# Interface mutations in a minibinder against a PIN-family protein

The surface covered by the binder was largely helical: a patch of aromatic and aliphatic side chains, bordered by acidic residues and short loops. It belonged to a putative PIN-family toxin component of a toxin-antitoxin system from unclassified Candidatus Altiarchaeales. All structures and effects on binding were computed rather than measured.

Target sequence: MKIVADTNTLISAFGWEGNEYQLIEKCLLGEVTMVLSLNILKEFKDVAKRPKFGFGDEDIDEFIDALIRICVVVQPEKKLEVSRDPKDNIILECAISGNVDYIVSGDGDLLDLEEYDGIGIVNAKEVLELIEKE

Starting binder, 67 residues: DRERREELAQFLSGIATRAFRRYERRRERFAENPDFPDFPDNPAIQRSYRIARFFYRLVAILLRKAA

The starting binder engaged the target through two helices. On helix 1, Leu8 and Phe11 lay against target Arg69, Ile15 and Arg18 met target Glu62, and Arg22 formed salt bridges with target Asp59 and Glu62. On helix 2, Ile51, Phe54 and Phe55 covered the aromatic patch of target Phe14, Tyr21 and Phe63, while Leu58, Ile61, Leu62 and Lys65 extended the interface over target Leu28 and Leu29.

Each candidate was compared with its parent sequence, the best design at that point. Mutations always refer to the binder, and target residues are identified as such.

## The leucine edge and the acidic border

With p.Glu7Ser + p.Leu62Arg in place, the binder was predicted to underperform the parent sequence. Leu62 had rested against target Leu28, whereas arginine hydrogen-bonded to that residue's backbone, possibly a poor exchange for nonpolar contact. Position 7 only grazed target Arg69 with either side chain, and binder Leu8 lost its contact with that arginine.

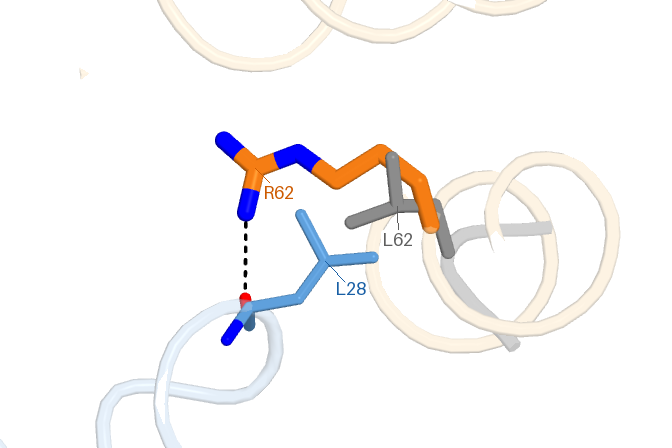
The p.Leu62Arg site beside target Leu28, with the old side chain in gray, the new in orange and target residues in blue. Only one of the repeated predictions is pictured each time, with dashes for its possible hydrogen bonds; the description keeps to bonds found in a majority of the models.

The predicted grip of the p.Ala19Trp + p.Arg47Asn variant was far looser than before, and the binder could not be placed reliably. Ala19 had sat just within reach of target Asp59, where an indole may not have fitted. Arg47 had hydrogen-bonded to the backbone of target Phe53, perhaps too distant for the shorter asparagine.

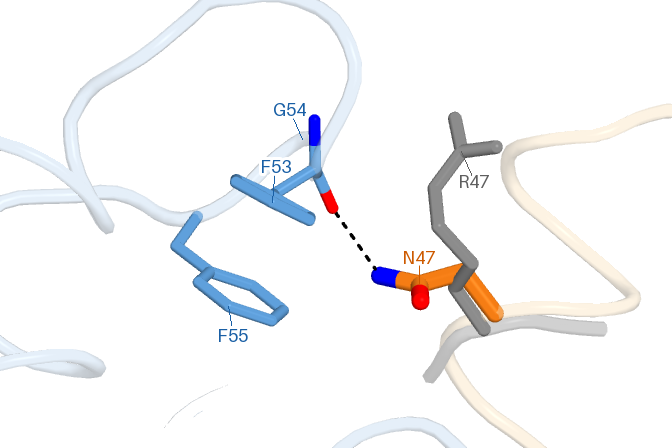
The p.Arg47Asn site with target Phe53, Gly54 and Phe55.

When p.Arg22Gly + p.Phe54Ile was introduced, binding was expected to be much poorer. No dependable bound arrangement emerged. Glycine removed the side chain that had paired with target Asp59 and Glu62 and may also have destabilized helix 1, while isoleucine replaced a ring that had met target Tyr21 and Phe63.

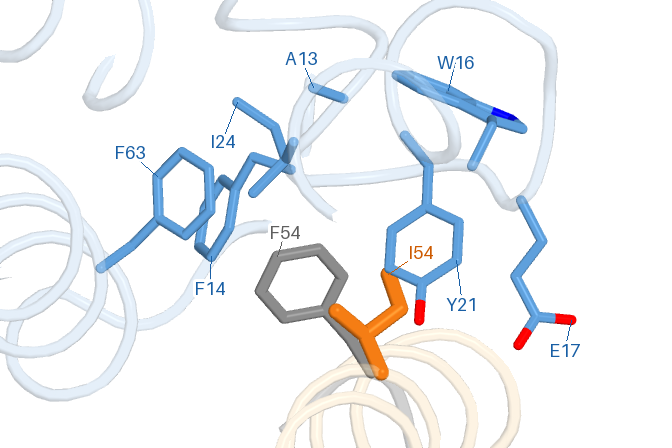
The p.Phe54Ile site among target Phe14, Tyr21, Ile24 and Phe63.

Modeling suggested that p.Arg22Met + p.Leu58Thr greatly loosened binding relative to the parent sequence, leaving the binder's position uncertain. Methionine retained length but lacked the charge needed for the salt bridges of Arg22. Threonine put a shorter, more polar group where Leu58 had touched target Leu28.

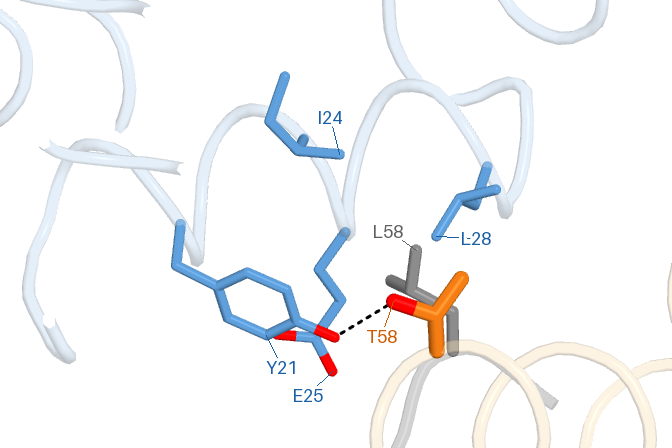
The p.Leu58Thr site with target Tyr21, Ile24, Glu25 and Leu28.

## The aromatic patch and its surroundings

Following p.Leu8Ile + p.Phe55Met, the target was predicted to be bound less well than by the parent sequence. Ile8 only skimmed target Leu28 and Arg69, and Met55 gave up the phenylalanine's contacts with target Phe14 and Phe63. Binder Phe54 also lost target Phe63. New contacts from binder Leu12 and Ile15 to target Ala66 apparently did not compensate.

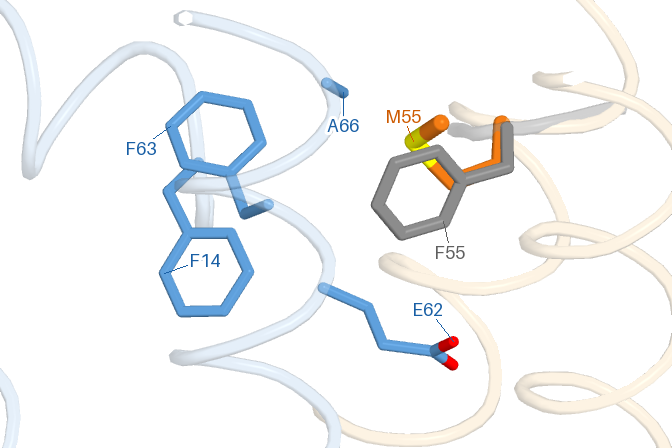
The p.Phe55Met site with target Phe14, Glu62, Phe63 and Ala66.

With p.Arg22Leu + p.Arg50Leu in place, the binder fell far below the parent sequence in predicted binding and had no trustworthy placement. Arg50 had made no lasting target contact, so the removal of the Arg22 salt bridges was the likelier cause, although the mutations were not tested separately.

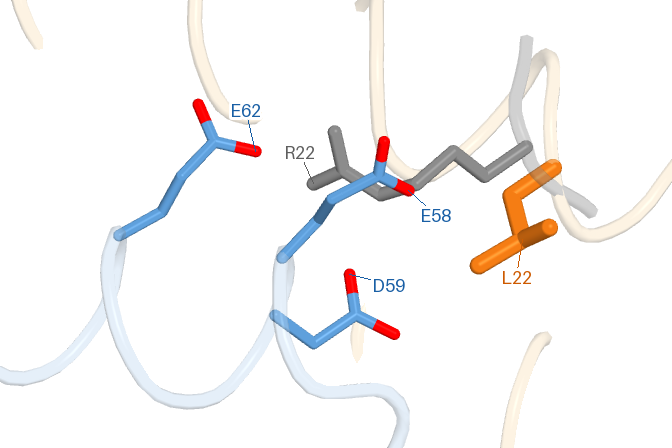
The p.Arg22Leu site facing target Glu58, Asp59 and Glu62.

The computed grip of the p.Ile51Val + p.Ile61Ala variant was tighter than before. Val51 kept the contacts with target Phe14 and Asp59 and added target Phe55, while Ala61 retained target Glu25 but released target Leu29. Binder Phe11, Leu12 and Phe54 gained contacts with target Ala66, Leu28 and Ala13, respectively, suggesting that smaller side chains let the helices settle more closely. This candidate became the parent sequence.

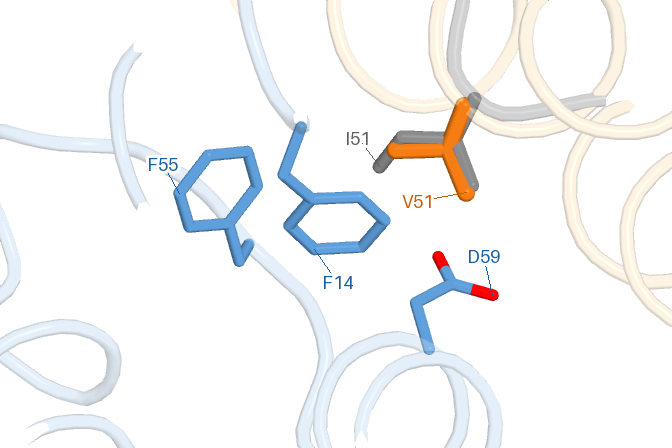
The p.Ile51Val site with target Phe14, Phe55 and Asp59.

When p.Phe11Trp + p.Arg57Leu was introduced, binding was expected to be comparable. Tryptophan covered target Asp65, Ala66 and Arg69, as phenylalanine had. Leu57 stayed against target Tyr21 but lost the salt bridge to target Glu17, a loss perhaps offset by added contacts elsewhere. Neither mutation was retained.

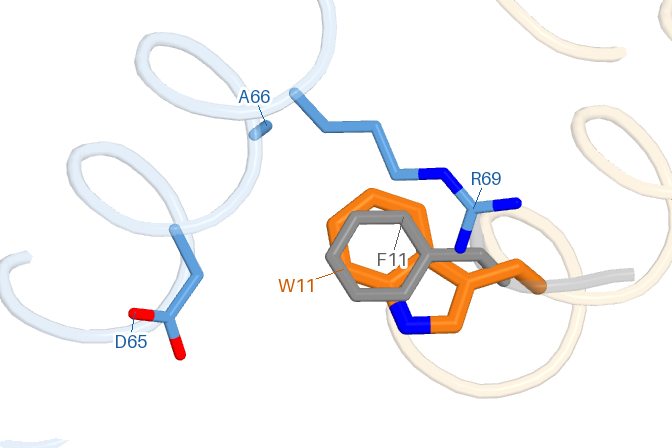
The p.Phe11Trp site with target Asp65, Ala66 and Arg69.

The modeled complex suggested that p.Glu7Ile + p.Leu8Tyr loosened binding. Tyr8 preserved the contact with target Leu28 and added a hydrogen bond to the backbone of target Arg69, while Ile7 lost only a marginal approach to that arginine. These contacts did not explain the decline.

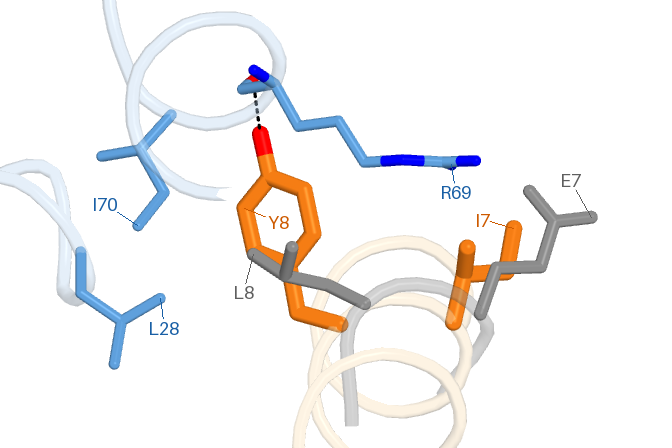
The p.Glu7Ile + p.Leu8Tyr sites with target Leu28, Arg69 and Ile70.

Following p.Ala19His + p.Arg53Ala, predicted binding was far worse than for the parent sequence. His19 lay against target Glu62 and hydrogen-bonded to it, possibly crowding a residue already engaged by binder Arg18 and Arg22. Ala53 gave up a salt bridge to target Glu17, and binder Leu8 and Leu58 lost contact with target Leu28 and Ile24, respectively.

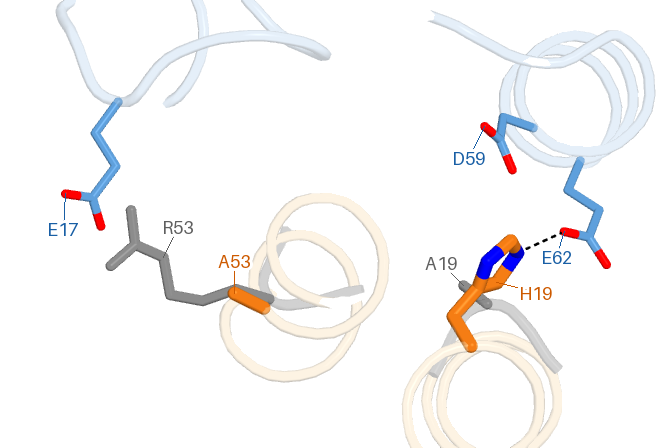
The p.Ala19His + p.Arg53Ala sites with target Glu17, Asp59 and Glu62.

With p.Arg53Met + p.Phe54Met in place, the binder was predicted to outperform the parent sequence. Met54 remained against target Phe14, Tyr21 and Phe63 but no longer met target Ala13. Met53 lost the bridge to target Glu17, and binder Phe55 lost target Phe14. Flexible methionine may have fitted the aromatic patch more comfortably, but the contacts alone did not explain the gain. Both mutations were carried forward. The apparent dispensability of this salt bridge also cast suspicion on His19 in the preceding candidate.

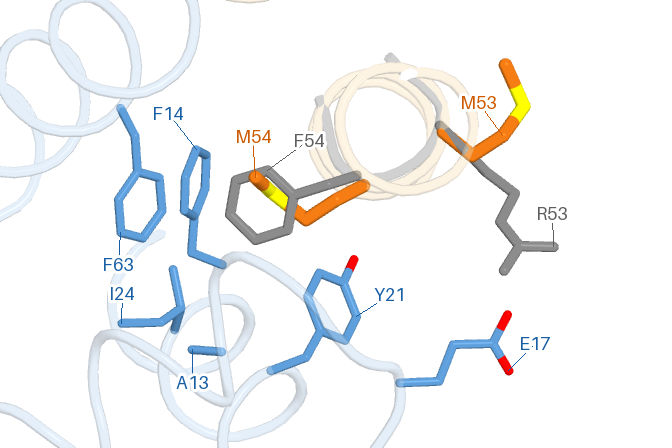
The p.Arg53Met + p.Phe54Met sites with target Phe14, Glu17, Tyr21 and Phe63.

## The charged rim and adjoining loops

The modeled grip of the p.Glu7Gln + p.Arg22Lys variant was much looser than before. Lys22 kept the salt bridges to target Asp59 and Glu62 and added target Glu58 as a partner. Gln7 lost a glancing contact with target Arg69, and binder Val51 parted from target Phe55. Such modest changes scarcely explained the drop, although arginine's broad guanidinium group may have offered a geometry that lysine could not.

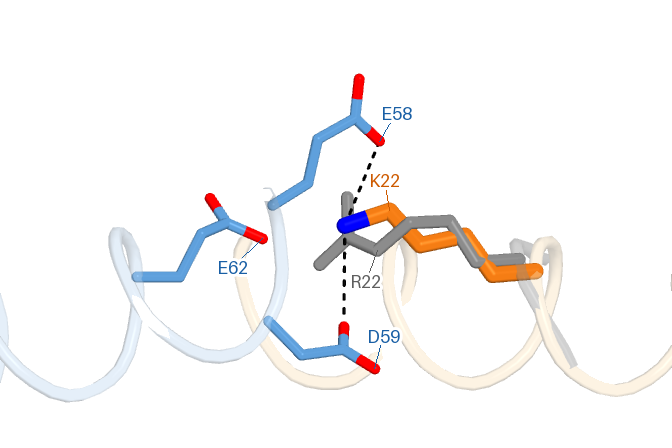
The p.Arg22Lys site facing target Glu58, Asp59 and Glu62.

When p.Arg47Ile + p.Ala61Leu was introduced, binding was expected to remain similar. Ile47 lay along target Gly15, Gly54 and Phe55 without the arginine's hydrogen bonds to the backbone of target Gly15 and Phe53. Leu61 reached target Leu29, while binder Lys65 lost its hydrogen bond there. Added packing may have balanced the polar losses, and the parent sequence was kept.

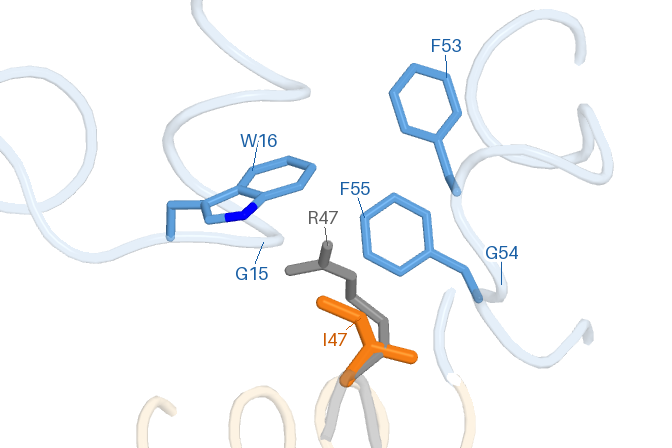
The p.Arg47Ile site with target Gly15, Trp16, Phe53, Gly54 and Phe55.

The modeled complex suggested that p.Glu7Tyr + p.Arg57Tyr left binding essentially unchanged. Tyr7 leaned on target Arg69 and hydrogen-bonded to it, and binder Arg50 engaged target Gly15 and Trp16. Tyr57, however, lost the salt bridge to target Glu17 and only brushed target Tyr21. The effects may have canceled, and neither mutation was adopted.

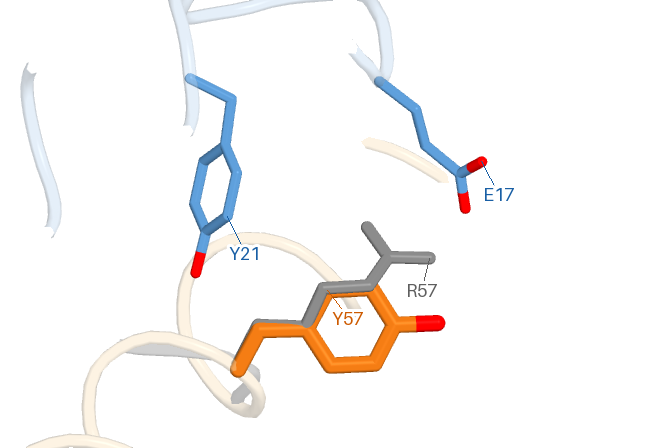
The p.Arg57Tyr site beside target Glu17 and Tyr21.

Following p.Ala19Lys + p.Ala61Asn, the target was predicted to be bound far less well, and no reliable complex was obtained. Although lysine would complement the charge of nearby target Asp59, its length may have been unacceptable at position 19. A contribution from asparagine, which replaced the alanine against target Glu25, could not be excluded.

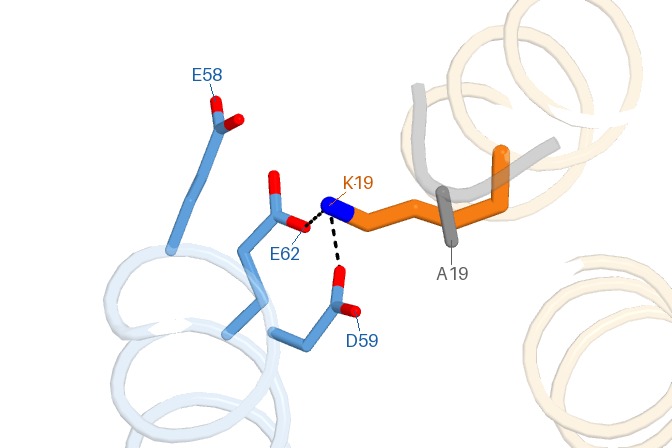
The p.Ala19Lys site with target Glu58, Asp59 and Glu62.

With p.Ala19His + p.Val51Tyr in place, the binder was computed to underperform the parent sequence by a wide margin, and its placement was unresolved. Both original residues had been near target Asp59, with Val51 also nestled against target Phe14 and Phe55. Rings at these positions plausibly held the surfaces apart.

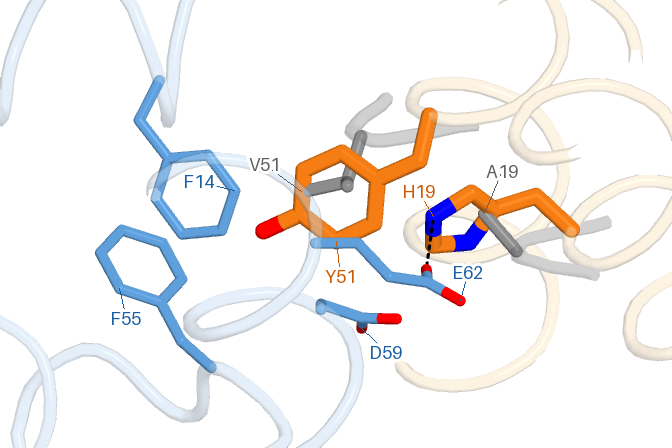
The p.Ala19His + p.Val51Tyr sites with target Phe14, Phe55, Asp59 and Glu62.

The predicted grip of the p.Arg22Lys + p.Arg47Tyr variant was far looser than before. Lys22 again paired with target Glu58, Asp59 and Glu62, while Tyr47 rested on target Gly54 and lacked the arginine's backbone hydrogen bonds. The recurrence of a large loss with Lys22 suggested, without proving, that positive charge alone was insufficient there.

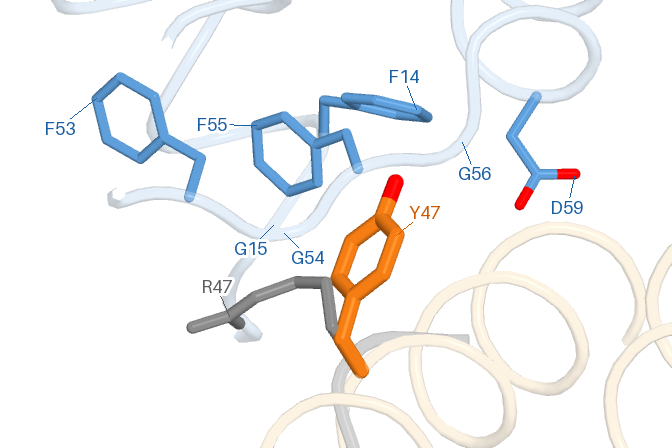
The p.Arg47Tyr site with target Gly15, Phe53, Gly54 and Phe55.

When p.Arg26Ala + p.Arg47Lys was introduced, expected binding was comparable, and the parent sequence stood. Arg26 had only skirted target Gly54 and Gly56, so alanine forfeited little. Lys47 retained contact with target Phe55 but not the backbone hydrogen bonds, again implying that these were not essential.

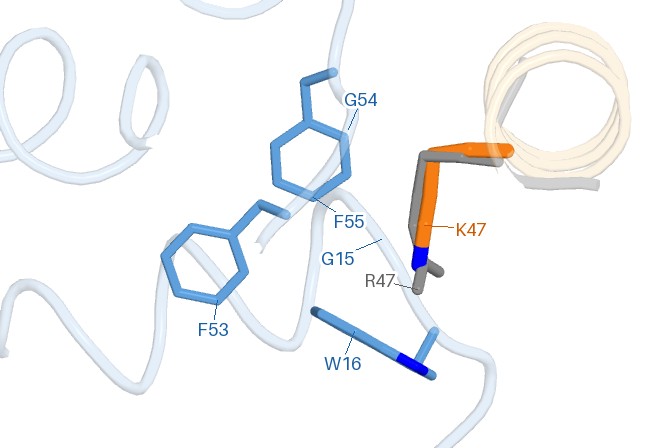
The p.Arg47Lys site with target Gly15, Trp16, Phe53, Gly54 and Phe55.

Modeling suggested that p.Arg50Lys + p.Phe55Met did not appreciably change binding. Position 50 stayed at the fringe of target Gly15. Met55 approached target Phe63 more weakly than phenylalanine had, and binder Ile15 replaced binder Phe11 against target Ala66. The ring at binder position 55 thus seemed replaceable in this background, but the candidate was not carried forward.

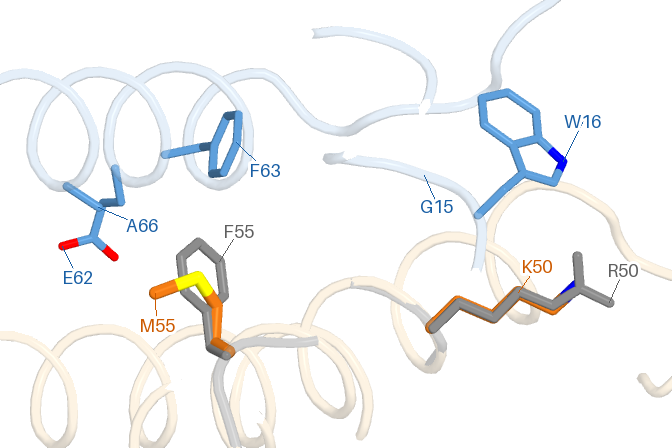
The p.Arg50Lys + p.Phe55Met sites with target Gly15, Trp16, Phe63 and Ala66.

## The interface as a whole

The best design carried p.Ile51Val + p.Arg53Met + p.Phe54Met + p.Ile61Ala and was predicted to bind far better than the starting binder, with a confidently modeled interface. Its mutations arrived in pairs, so none could be credited individually.

Final sequence: DRERREELAQFLSGIATRAFRRYERRRERFAENPDFPDFPDNPAIQRSYRVAMMFYRLVAALLRKAA

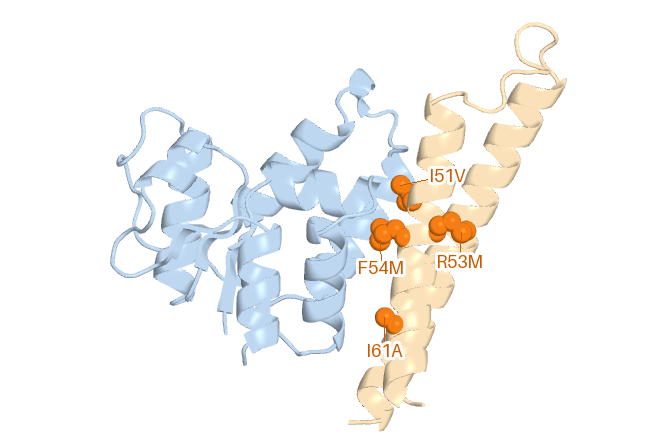
The final complex, with the target in pale blue, the binder in pale orange and side chains differing from the start as orange spheres.

Across the target's aromatic patch, the predictions favored hydrophobic binder residues: compact valine at 51 and flexible methionine at 54, supported by phenylalanine at 55. Binder leucines at 8, 12, 58 and 62 surrounded target Leu28, and candidates that replaced Leu8, Leu58 or Leu62 all fared worse. An aromatic residue at binder position 11 covered target Asp65, Ala66 and Arg69. Binder positions 47, 53, 57 and 61 allowed more variety, including the loss of some hydrogen bonds and salt bridges.

Opposite target Glu58, Asp59 and Glu62, the predictions favored arginine at binder position 22 and alanine at 19, alongside the unvaried Arg18. Every candidate altered at 19 or 22 suffered a large predicted loss, although each carried a second mutation. The clearest changes to avoid were therefore enlarging Ala19 and replacing Arg22, even with lysine.